The starting design is an antibody Fv modelled against a rhodanese domain-containing protein from Bacteroidota, possibly a single domain of it. Its heavy-chain CDRs lie along a helix and a neighboring loop, while light-chain CDRs meet an adjoining charged patch. All structures and outcomes here are computational predictions, not experimental measurements.

Target sequence: MPLLEKQNKSVIEDVNVEKFSTLIAEKKVQLLDVRTPEEWQEGIINEAIKMNYYDDNFSEQLKTLNKNEPIYVYCKSGNRSRKAATQMEEMGFTKIYNLVGGFSAWRGAAKNVSK

Starting design: VH: QVQLQESGPGLVKPSETLSLTCTVSGGSVSSGSYEWGWIRQPPGKGLEWIGSIFYSGFTNYNPSLKSRVTISVDTSKNQFSLKMNSMTAADTAVYYCARIKKYSSGSGSGKSGLPVQYWGQGTLVTVSS VL: QSALTQPPSVSGAPGQRVAISCTGSSANIGGGRYVHWYQQLPRTAPKLLIYGASKRPSGVPDRFSGSQSGTSASLVITGLQPEDEADYFCQSTDSSNDALVFGTGTKVTVL

Modelled complex:
């Protein structure tokens, strides 16, 4: 069955800060911050849902999200969020946007953060 | 109960590719709580992380080795593997496979970590003509 | 990825206390990342000794303790025993890329 897995399998789109900012400007988006509580103290993007990637029950927390709606996910640098995205893809999420460069890139582009 | 066992050749010629496999028993590679790693130790020296893989196939590599390393996972065989191209004498080391646990203490500190919970016994790989 | 700095060696007589420092930076320990410790007996694989700065896995005696503050951590062995003669490594995670970062290692000698 190996060749069937090659076609049209990616539901993950890696996007830069400008595109991520435009996409999350819509109301009622599922915006997920997978950083740590210490990192959240530095601010979050908009009203992101906070789910620490390192939590033992992270996989269970992901089940509370709506798989039929897009997920917009970020971490500090893009690495943890990309891992989370691959996990969400395996769980059946249909569209996932990953912020390239994460919160660091967001701050470097002088975008607003919330507390 | 979880055990990790490295397998592969102990001797590799210069410029050739190292290929190692880690067989996991007493537990499953398919878990969101763990990552699966390769770590090496040159004789008499310290430990160097090579890279890790999540069961979904996502990899994270040591930047200094990334250009010549590939880590893969085969969930049907409960195994993960390391390939390292262009081997030289500097790559002679004991190679360990590892189960890495995602860790957070919950509330309070806000800190997190990736401790290596279990190590394989290690396999010596010598690069020699 | 920069290594965490440890003293090359420490020594003590049986029953005494030894301490091993582990010094990192804001990019790892100081960036909200725990320190973990491993014991490596001669010609064996490392074994997890302390995780989450101070927690002991089952089977590790309470004479091993750990702490962490700022960009540094410490492993303390009280009541030093001959079987504690080993290499000890600290480890943390780089906060920017999730790379595992090991310390340079410390040989503990029991006199």
């Amino acid at each position: 069955m190996p060749l069937l897995e090659k076609q049209n399998k990616s539901v993950i789109e890696d996007v830069n800060v400008e595109k991520f900012s435009t996409l999350i400007a819509e109301k009622k988006v599922q915006l997920l911050d997978v950083r740590t509580p210490e990192e959240w103290q530095e601010g979050i993007i908009n009203e992101a849902i906070k789910m620490n990637y390192y939590d033992d029950n992270f996989s269970e927390q992901l089940k509370t999200l709506n798989k039929n709606e897009p997920i917009y996910v970020y971490c500090k640098s893009g690495n943890r969020s990309r891992k989370a995205a691959t996990q969400m893809e395996e769980m059946g999420f249909t569209k996932i946007y990953n912020l390239v460069g994460g919160f660091s890139a967001w701050r470097g582009a002088a975008k607003n953060v919330s507390k | 109960q979880v055990q990790l066992q490295e397998s592969g050749p102990g001797l590799v010629k210069p410029s050739e590719t190292l290929s190692l496999t880690c067989t996991v028993s007493g537990g499953s590679v398919s878990s969101g709580s763990y990552e699966w790693g390769w770590i090496r130790q040159p004789p008499g020296k310290g430990l160097e992380w090579i890279g890790s893989i999540f069961y979904s196939g996502f990899t994270n590599y040591n930047p200094s080795l990334k250009s010549r390393v590939t880590i893969s996972v085969d969930t049907s065989k409960n195994q993960f593997s390391l390939k390292m191209n262009s081997m030289t004498a500097a790559d002679t080391a004991v190679y360990y496979c590892a189960r890495i646990k995602k860790y957070s203490s919950g509330s309070g500190s806000g800190k997190s970590g990736l401790p290596v919970q279990y190590w394989g016994q290690g396999t010596l790989v010598t690069v020699s003509s | 990825q920069s290594a965490l700095t440890q003293p090359p060696s420490v020594s003590g007589a049986p029953g005494q206390r030894v301490a091993i420092s582990c010094t990192g930076s804001s990019a790892n320990i100081g960036g909200g990342r725990y320190v973990h410790w491993y014991q490596q007996l001669p010609r064996t694989a490392p074994k997890l000794l302390i995780y989450g700065a101070s927690k002991r896995p089952s089977g590790v005696p309470d004479r091993f303790s750990g702490s962490q503050s700022g960009t540094s951590a410490s492993l303390v062995i009280t009541g030093l025993q001959p079987e504690d003669e080993a290499d000890y490594f600290c480890q943390s995670t780089d906060s920017s890329n999730d790379a595992l970062v090991f310390g340079t290692g410390t040989k503990v000698t029991v006199l």

Residues are numbered sequentially along each chain, without an antibody numbering scheme. On the helix, heavy-chain Phe54, Tyr55, Ser56 and Phe58 cover the target's Arg82, Lys83, Thr86, Gln87 and Glu90, and heavy-chain Glu35 pairs with Lys83. CDR-H3 gathers around the target's loop from Asn52 to Asp56. Light-chain Arg33 forms a salt bridge with the target's Glu39, and light-chain Asp98 with its Arg80 and Lys83.

## Round 1

What happens with heavy-chain K102W, in CDR-H3? The calculation disfavors it. Lys102 hydrogen-bonds to the backbone of the target's Tyr53 and lies against Tyr53 and Tyr54, whereas the tryptophan variant cannot be placed reliably. A slender chain with a polar tip probably suits this spot better than a rigid double ring.

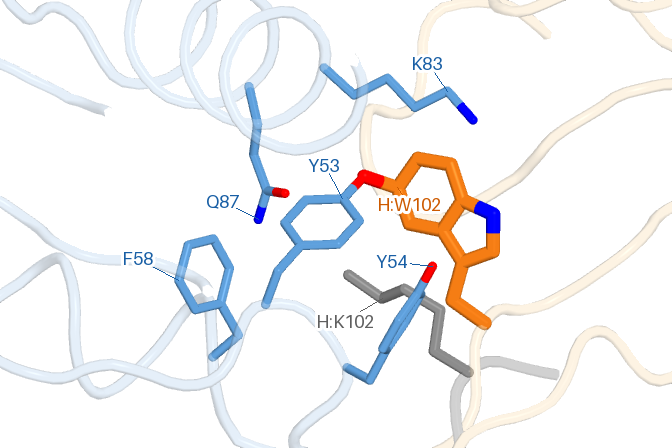
Heavy-chain K102W near Tyr53 and Tyr54, with the old side chain gray, the new one orange and target residues blue. These views use one predicted model apiece and draw its polar contacts as dashes; the description keeps to bonds found in a majority of the models.

## Round 2

How does heavy-chain S109A, further along CDR-H3, fare? It is neither favored nor disfavored, and the starting design remains the working design. Serine only grazes the target's Glu38, and alanine only grazes Pro37, so the hydroxyl seems to contribute little.

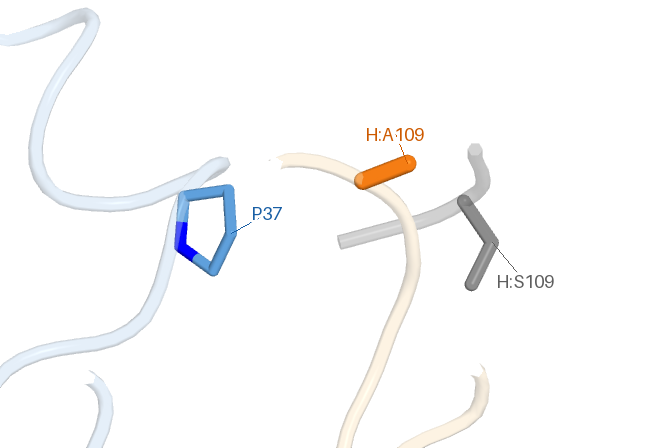
Heavy-chain S109A beside target Pro37, with the old binder laid onto the new pose.

## Round 3

What does heavy-chain P115V do near the end of CDR-H3? It is favored by the calculation and enters the working design. Neither residue holds a steady contact with the target, but other heavy-chain contacts shift. The Gly32 backbone gains a hydrogen bond to the target's Gln87, Glu35 settles against Lys83, and Phe54 against Thr86, while Ser56 loses its hydrogen bond to Thr86. Removing proline's backbone constraint may let the binder seat differently on the helix.

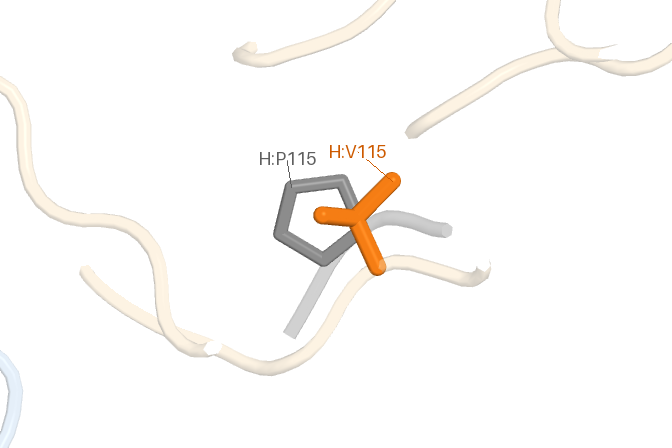
Heavy-chain P115V, with no target residue close enough to be drawn.

## Round 4

How is heavy-chain F58W, in CDR-H2, received? The calculation strongly favors it, and it is carried forward. Phenylalanine rests on the target's Asn79, Arg82 and Lys83. Tryptophan stays against Arg82 and adds a hydrogen bond to Asn79. Its ring offers both a broad face for arginine and an NH donor, which plausibly explains the gain. That gain comes despite losing the backbone hydrogen bonds from heavy-chain Gly32 to the target's Gln87 and light-chain Ser96 to its Ser77.

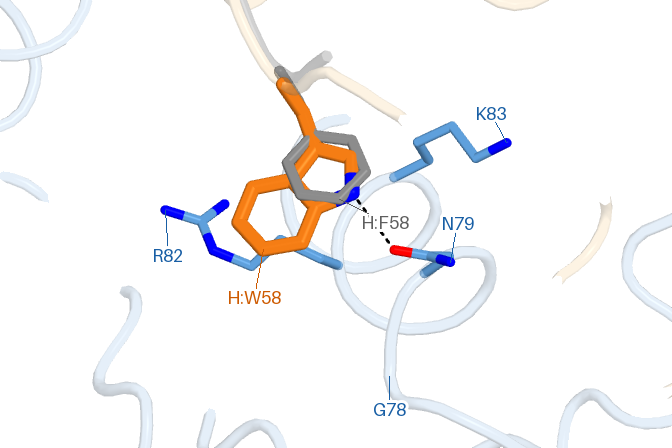
Heavy-chain F58W among target Gly78, Asn79, Arg82 and Lys83.

## Round 5

What follows from heavy-chain G57R, next door in CDR-H2? This replacement is disfavored. Neither glycine nor arginine touches the target consistently, so the contacts offer no explanation. The loop may depend on glycine's backbone freedom to position its neighbors.

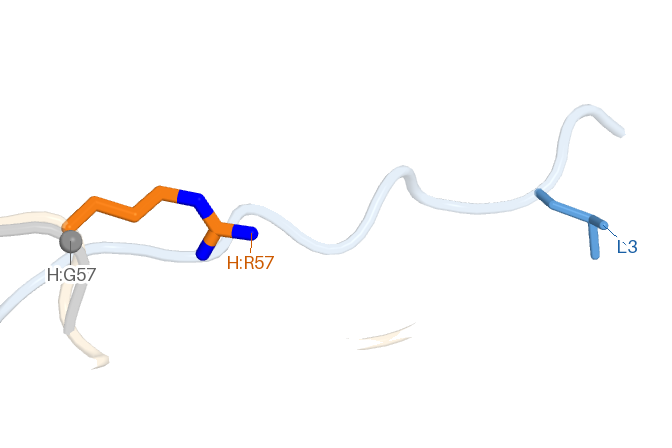
Heavy-chain G57R with target Leu3.

## Round 6

Where does heavy-chain G108L, in the middle of CDR-H3, leave the design? The calculation is indifferent, and the working design stays as it is. Glycine's backbone hydrogen bond to the target's Asp55 gives way to leucine packing on Trp40, and heavy-chain Asn60 loses a hydrogen bond to the target's Asn79. The hydrophobic gain and polar losses may roughly cancel.

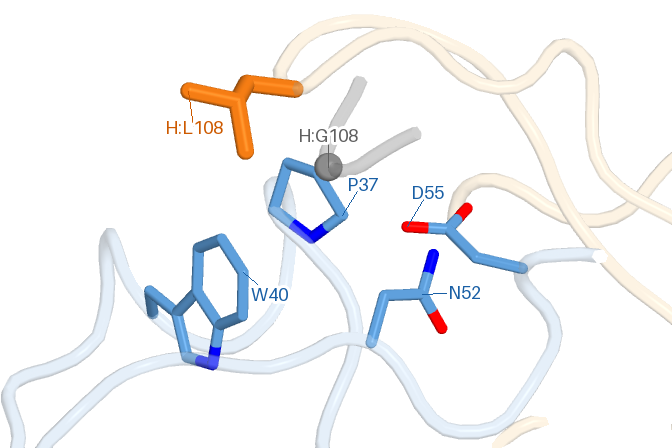
Heavy-chain G108L near target Pro37, Trp40, Asn52 and Asp55.

## Round 7

What comes of heavy-chain G110F, in the same stretch? It is disfavored by the calculation. Glycine merely brushes the target's Glu38, while phenylalanine lies against Pro37, Glu38 and Gln41. More contact does not help here, perhaps because the ring covers polar groups or the loop needs glycine's flexibility.

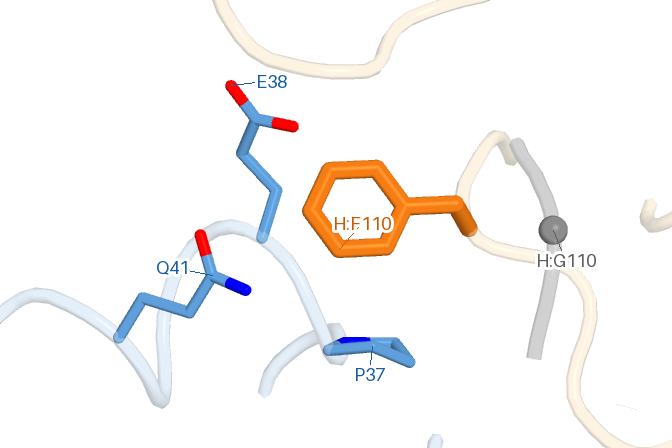
Heavy-chain G110F with target Pro37, Glu38 and Gln41.

## Round 8

How does the design respond to heavy-chain G113V, also in CDR-H3? The calculation strongly disfavors it. Gly113 makes only glancing contact with the target's Tyr54, yet valine leaves the complex without a dependable pose. Both flanking residues press on Tyr54, so a branched side chain may crowd this turn or distort its backbone.

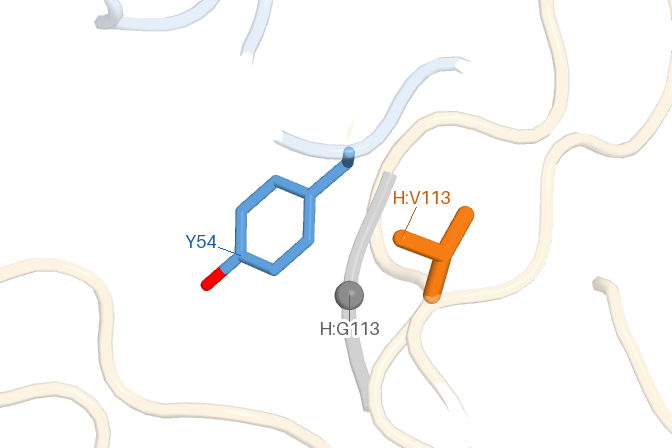
Heavy-chain G113V near target Tyr54, with the variant laid onto the earlier design's pose.

## Round 9

What is the effect of heavy-chain Y103H + light-chain D98R, in CDR-H3 and CDR-L3? The pair is strongly disfavored. Tyr103 hardly meets the target's Tyr54, but Asp98 hydrogen-bonds to it and forms a salt bridge with the target's Arg80. The variant has no trustworthy pose. Putting a positive charge beside Arg80 is a likely cause, although neither replacement is tested alone.

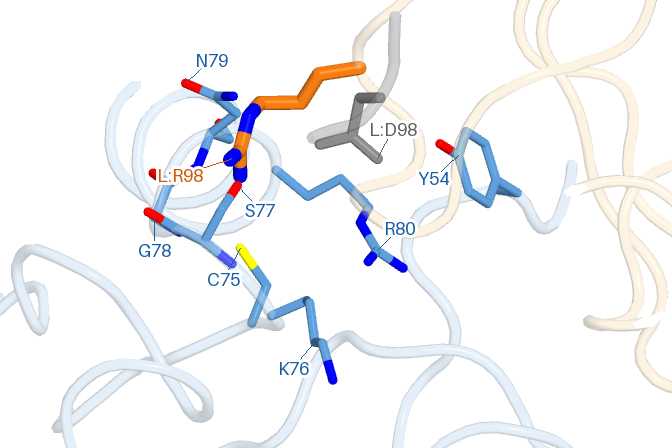
Light-chain D98R near target Tyr54, Asn79 and Arg80, with the variant laid onto the earlier design's pose.

## Round 10

What does light-chain S95P, in CDR-L3, bring? The calculation shows no real preference, and it is not kept. Serine and proline both skim the target's Glu39, Lys76 and Arg80. This position apparently tolerates a rigid ring without profiting from it.

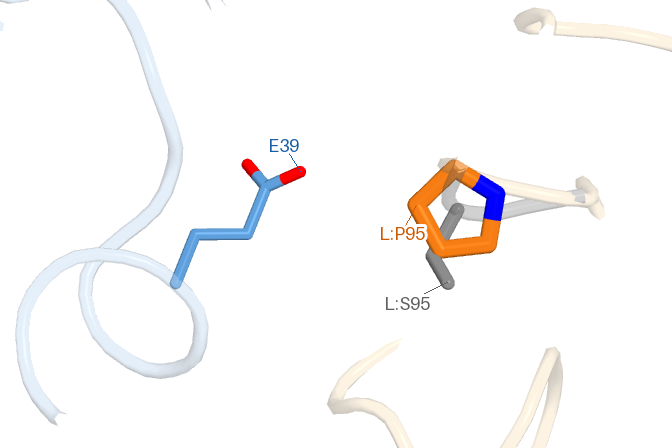
Light-chain S95P beside target Glu39.

## Round 11

How do heavy-chain S112G + G113F fare together in CDR-H3? They are heavily disfavored by the calculation. Ser112 hydrogen-bonds to the target's Asn52 and packs against Tyr54, which Gly113 just brushes. With both replaced, the model finds no reliable placement. The result agrees with round 8 in suggesting that position 113 needs glycine, but losing the serine could also matter.

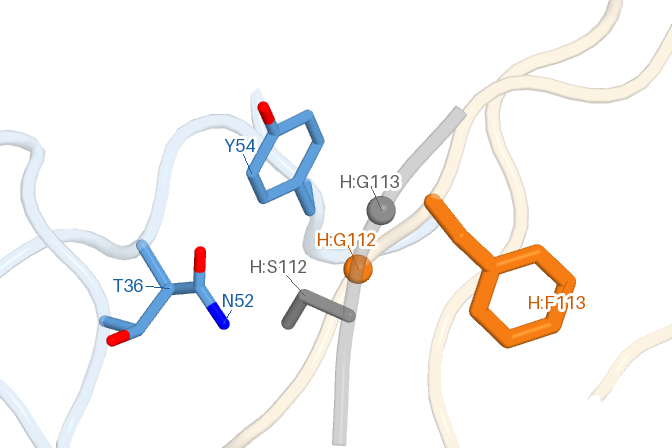
Heavy-chain S112G + G113F near target Thr36, Asn52 and Tyr54.

## Round 12

What happens with heavy-chain G32R + G110D, in CDR-H1 and CDR-H3? The calculation disfavors the combination. Gly32 is only marginally in touch with the target's Tyr53 and Gln87, whereas arginine lies along Gln87 and forms a salt bridge with Glu90. Asp110, like the glycine before it, grazes the target's Glu38. Like charges there, or the loss of either glycine, might outweigh the new salt bridge, but the effects cannot be separated.

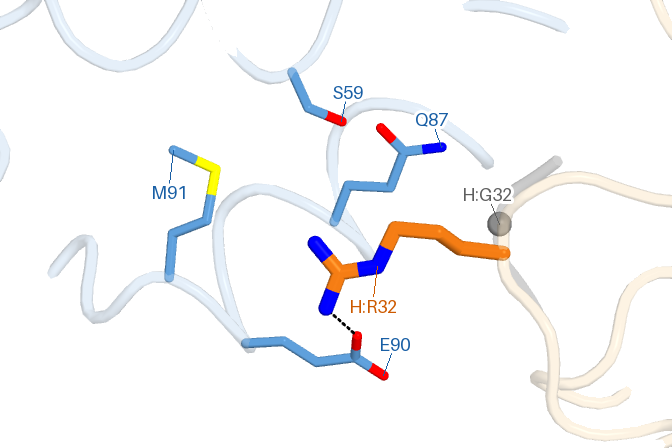
Heavy-chain G32R near target Gln87, Glu90 and Met91.

## Round 13

Where do heavy-chain E35D + L114I, in CDR-H1 and CDR-H3, lead? The pair is favored, and both join the working design. The shorter aspartate keeps the salt bridge to the target's Lys83 without glutamate's packing against it, and isoleucine sits on Tyr54 as leucine does. Light-chain Arg33 gains a hydrogen bond to the target's Thr36. Meanwhile, heavy-chain Tyr55 stops packing on Thr86, and heavy-chain Asn60 loses its hydrogen bond to Asn79. Keeping the chemistry while altering the shape may refine the fit, though neither replacement can be credited alone.

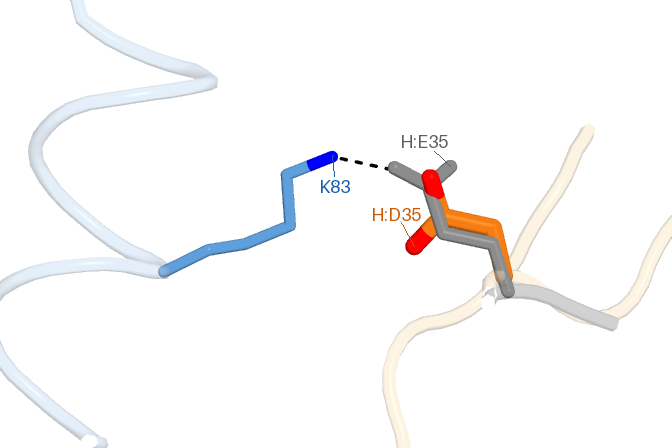
Heavy-chain E35D with target Lys83.

## Round 14

What does heavy-chain S107G do in the middle of CDR-H3? The calculation rates it about level with the working design, which is retained. Serine has only faint contact with the target's Asp55 and Gln61, and glycine has none that lasts, so little seems to be at stake.

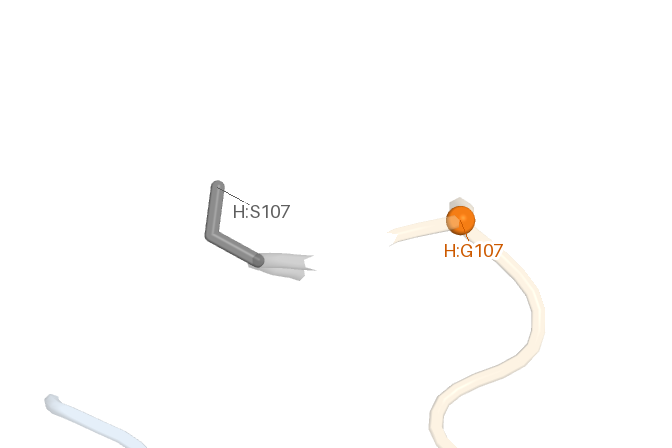
Heavy-chain S107G, with the old binder laid onto the new pose and no target residue close enough to be drawn.

## Round 15

How are heavy-chain S104A + S107K, both in CDR-H3, received? They are neither favored nor disfavored, and are left behind. Alanine preserves Ser104's packing on the target's Tyr54 but gives up its hydrogen bond to Asp55. Lys107 finds no steady partner, even though the serine it replaces borders that aspartate. The lost hydrogen bond appears dispensable, at least in this pairing.

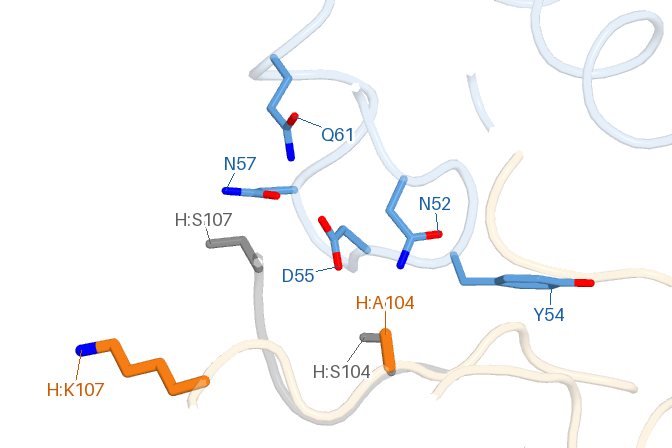
Heavy-chain S104A + S107K near target Tyr54, Asp55 and Gln61.

## Round 16

What comes of heavy-chain G108Y in CDR-H3? The calculation sees little difference, so the working design stands. Glycine now only skirts the target's Asp55, while tyrosine reaches Trp40. Heavy-chain Ser104 switches its hydrogen bond from the target's Asp55 to Asn52, and heavy-chain Ser107 gains one to Gln61. As with leucine in round 6, reaching Trp40 rearranges polar contacts without a net benefit.

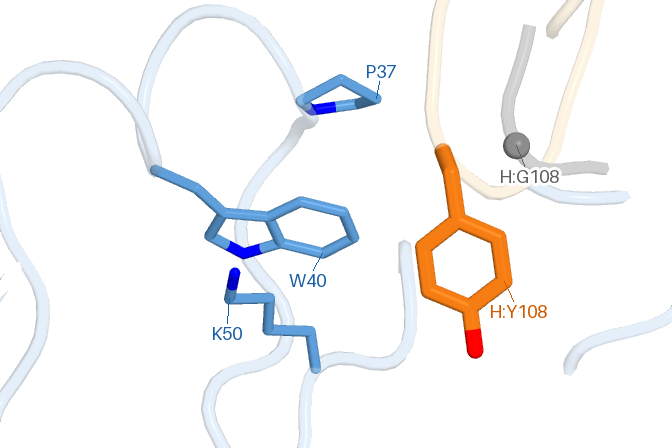
Heavy-chain G108Y near target Pro37, Trp40 and Lys50.

## Round 17

What follows from heavy-chain D35N in CDR-H1? It is strongly disfavored by the calculation. Aspartate forms a salt bridge with the target's Lys83, and the asparagine variant yields no credible pose. Asparagine is almost the same size but neutral, and both glutamate and aspartate support the complex, so negative charge appears to be the requirement.

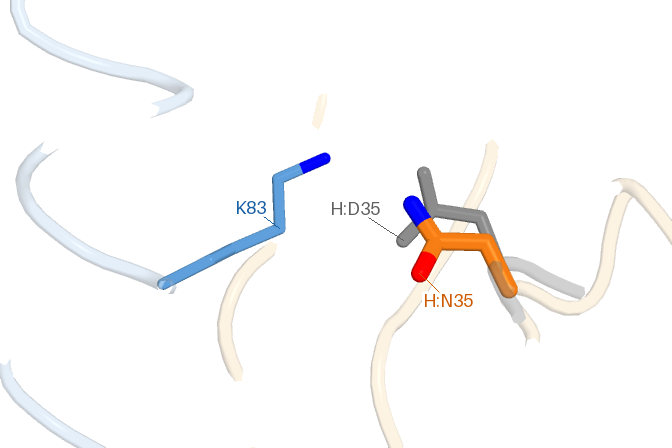
Heavy-chain D35N near target Lys83, with the variant laid onto the earlier design's pose.

## What this target wants

The best design overall carries heavy-chain E35D + F58W + L114I + P115V. The calculation strongly favors it over the start and models its interface with confidence, though whether it really binds is unknown.

Final design: VH: QVQLQESGPGLVKPSETLSLTCTVSGGSVSSGSYDWGWIRQPPGKGLEWIGSIFYSGWTNYNPSLKSRVTISVDTSKNQFSLKMNSMTAADTAVYYCARIKKYSSGSGSGKSGIVVQYWGQGTLVTVSS VL: QSALTQPPSVSGAPGQRVAISCTGSSANIGGGRYVHWYQQLPRTAPKLLIYGASKRPSGVPDRFSGSQSGTSASLVITGLQPEDEADYFCQSTDSSNDALVFGTGTKVTVL

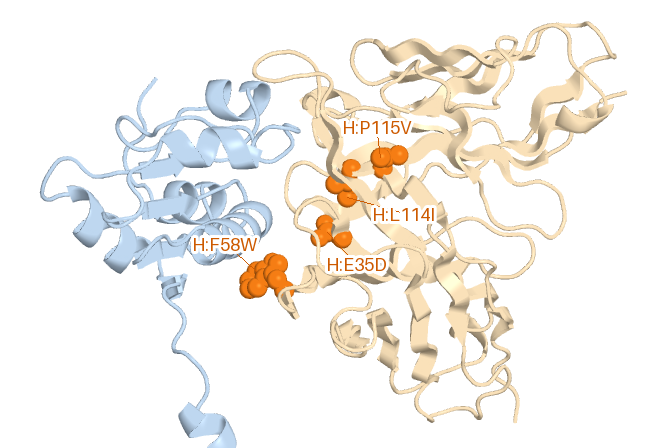
The whole final complex, with the target pale blue, the binder pale orange and the side chains that differ from the start as orange spheres.

Along the target's helix, the predictions favor an acid at heavy-chain position 35 to meet Lys83, and tryptophan at heavy-chain position 58 to cover Arg82 and hydrogen-bond to Asn79. Heavy-chain Phe54, Tyr55 and Ser56 extend this surface toward Thr86 and Glu90, although no round varies them.

Around the target's Tyr53 and Tyr54, they favor keeping heavy-chain Lys102 and Gly113, with a branched hydrophobic residue at 114 and valine over proline at 115. The modelled interface also retains heavy-chain Ser112 against the target's Asn52 and Tyr54, and complementary charges elsewhere: heavy-chain Lys101 with Asp56, light-chain Arg33 with Glu39, and light-chain Asp98 with Arg80. Support for these is less direct, since none is replaced alone.

The predictions argue against neutralizing heavy-chain position 35, putting a bulky ring at 102, or trading heavy-chain glycines 57, 110 and 113 for larger residues, and probably against a positive charge facing the target's Arg80. Heavy-chain positions 107 to 109 and light-chain position 95 tolerate the replacements tried but offer no predicted gain. Overall, the calculation favors matched charges and small refinements at existing contacts over added bulk at the edge of the interface.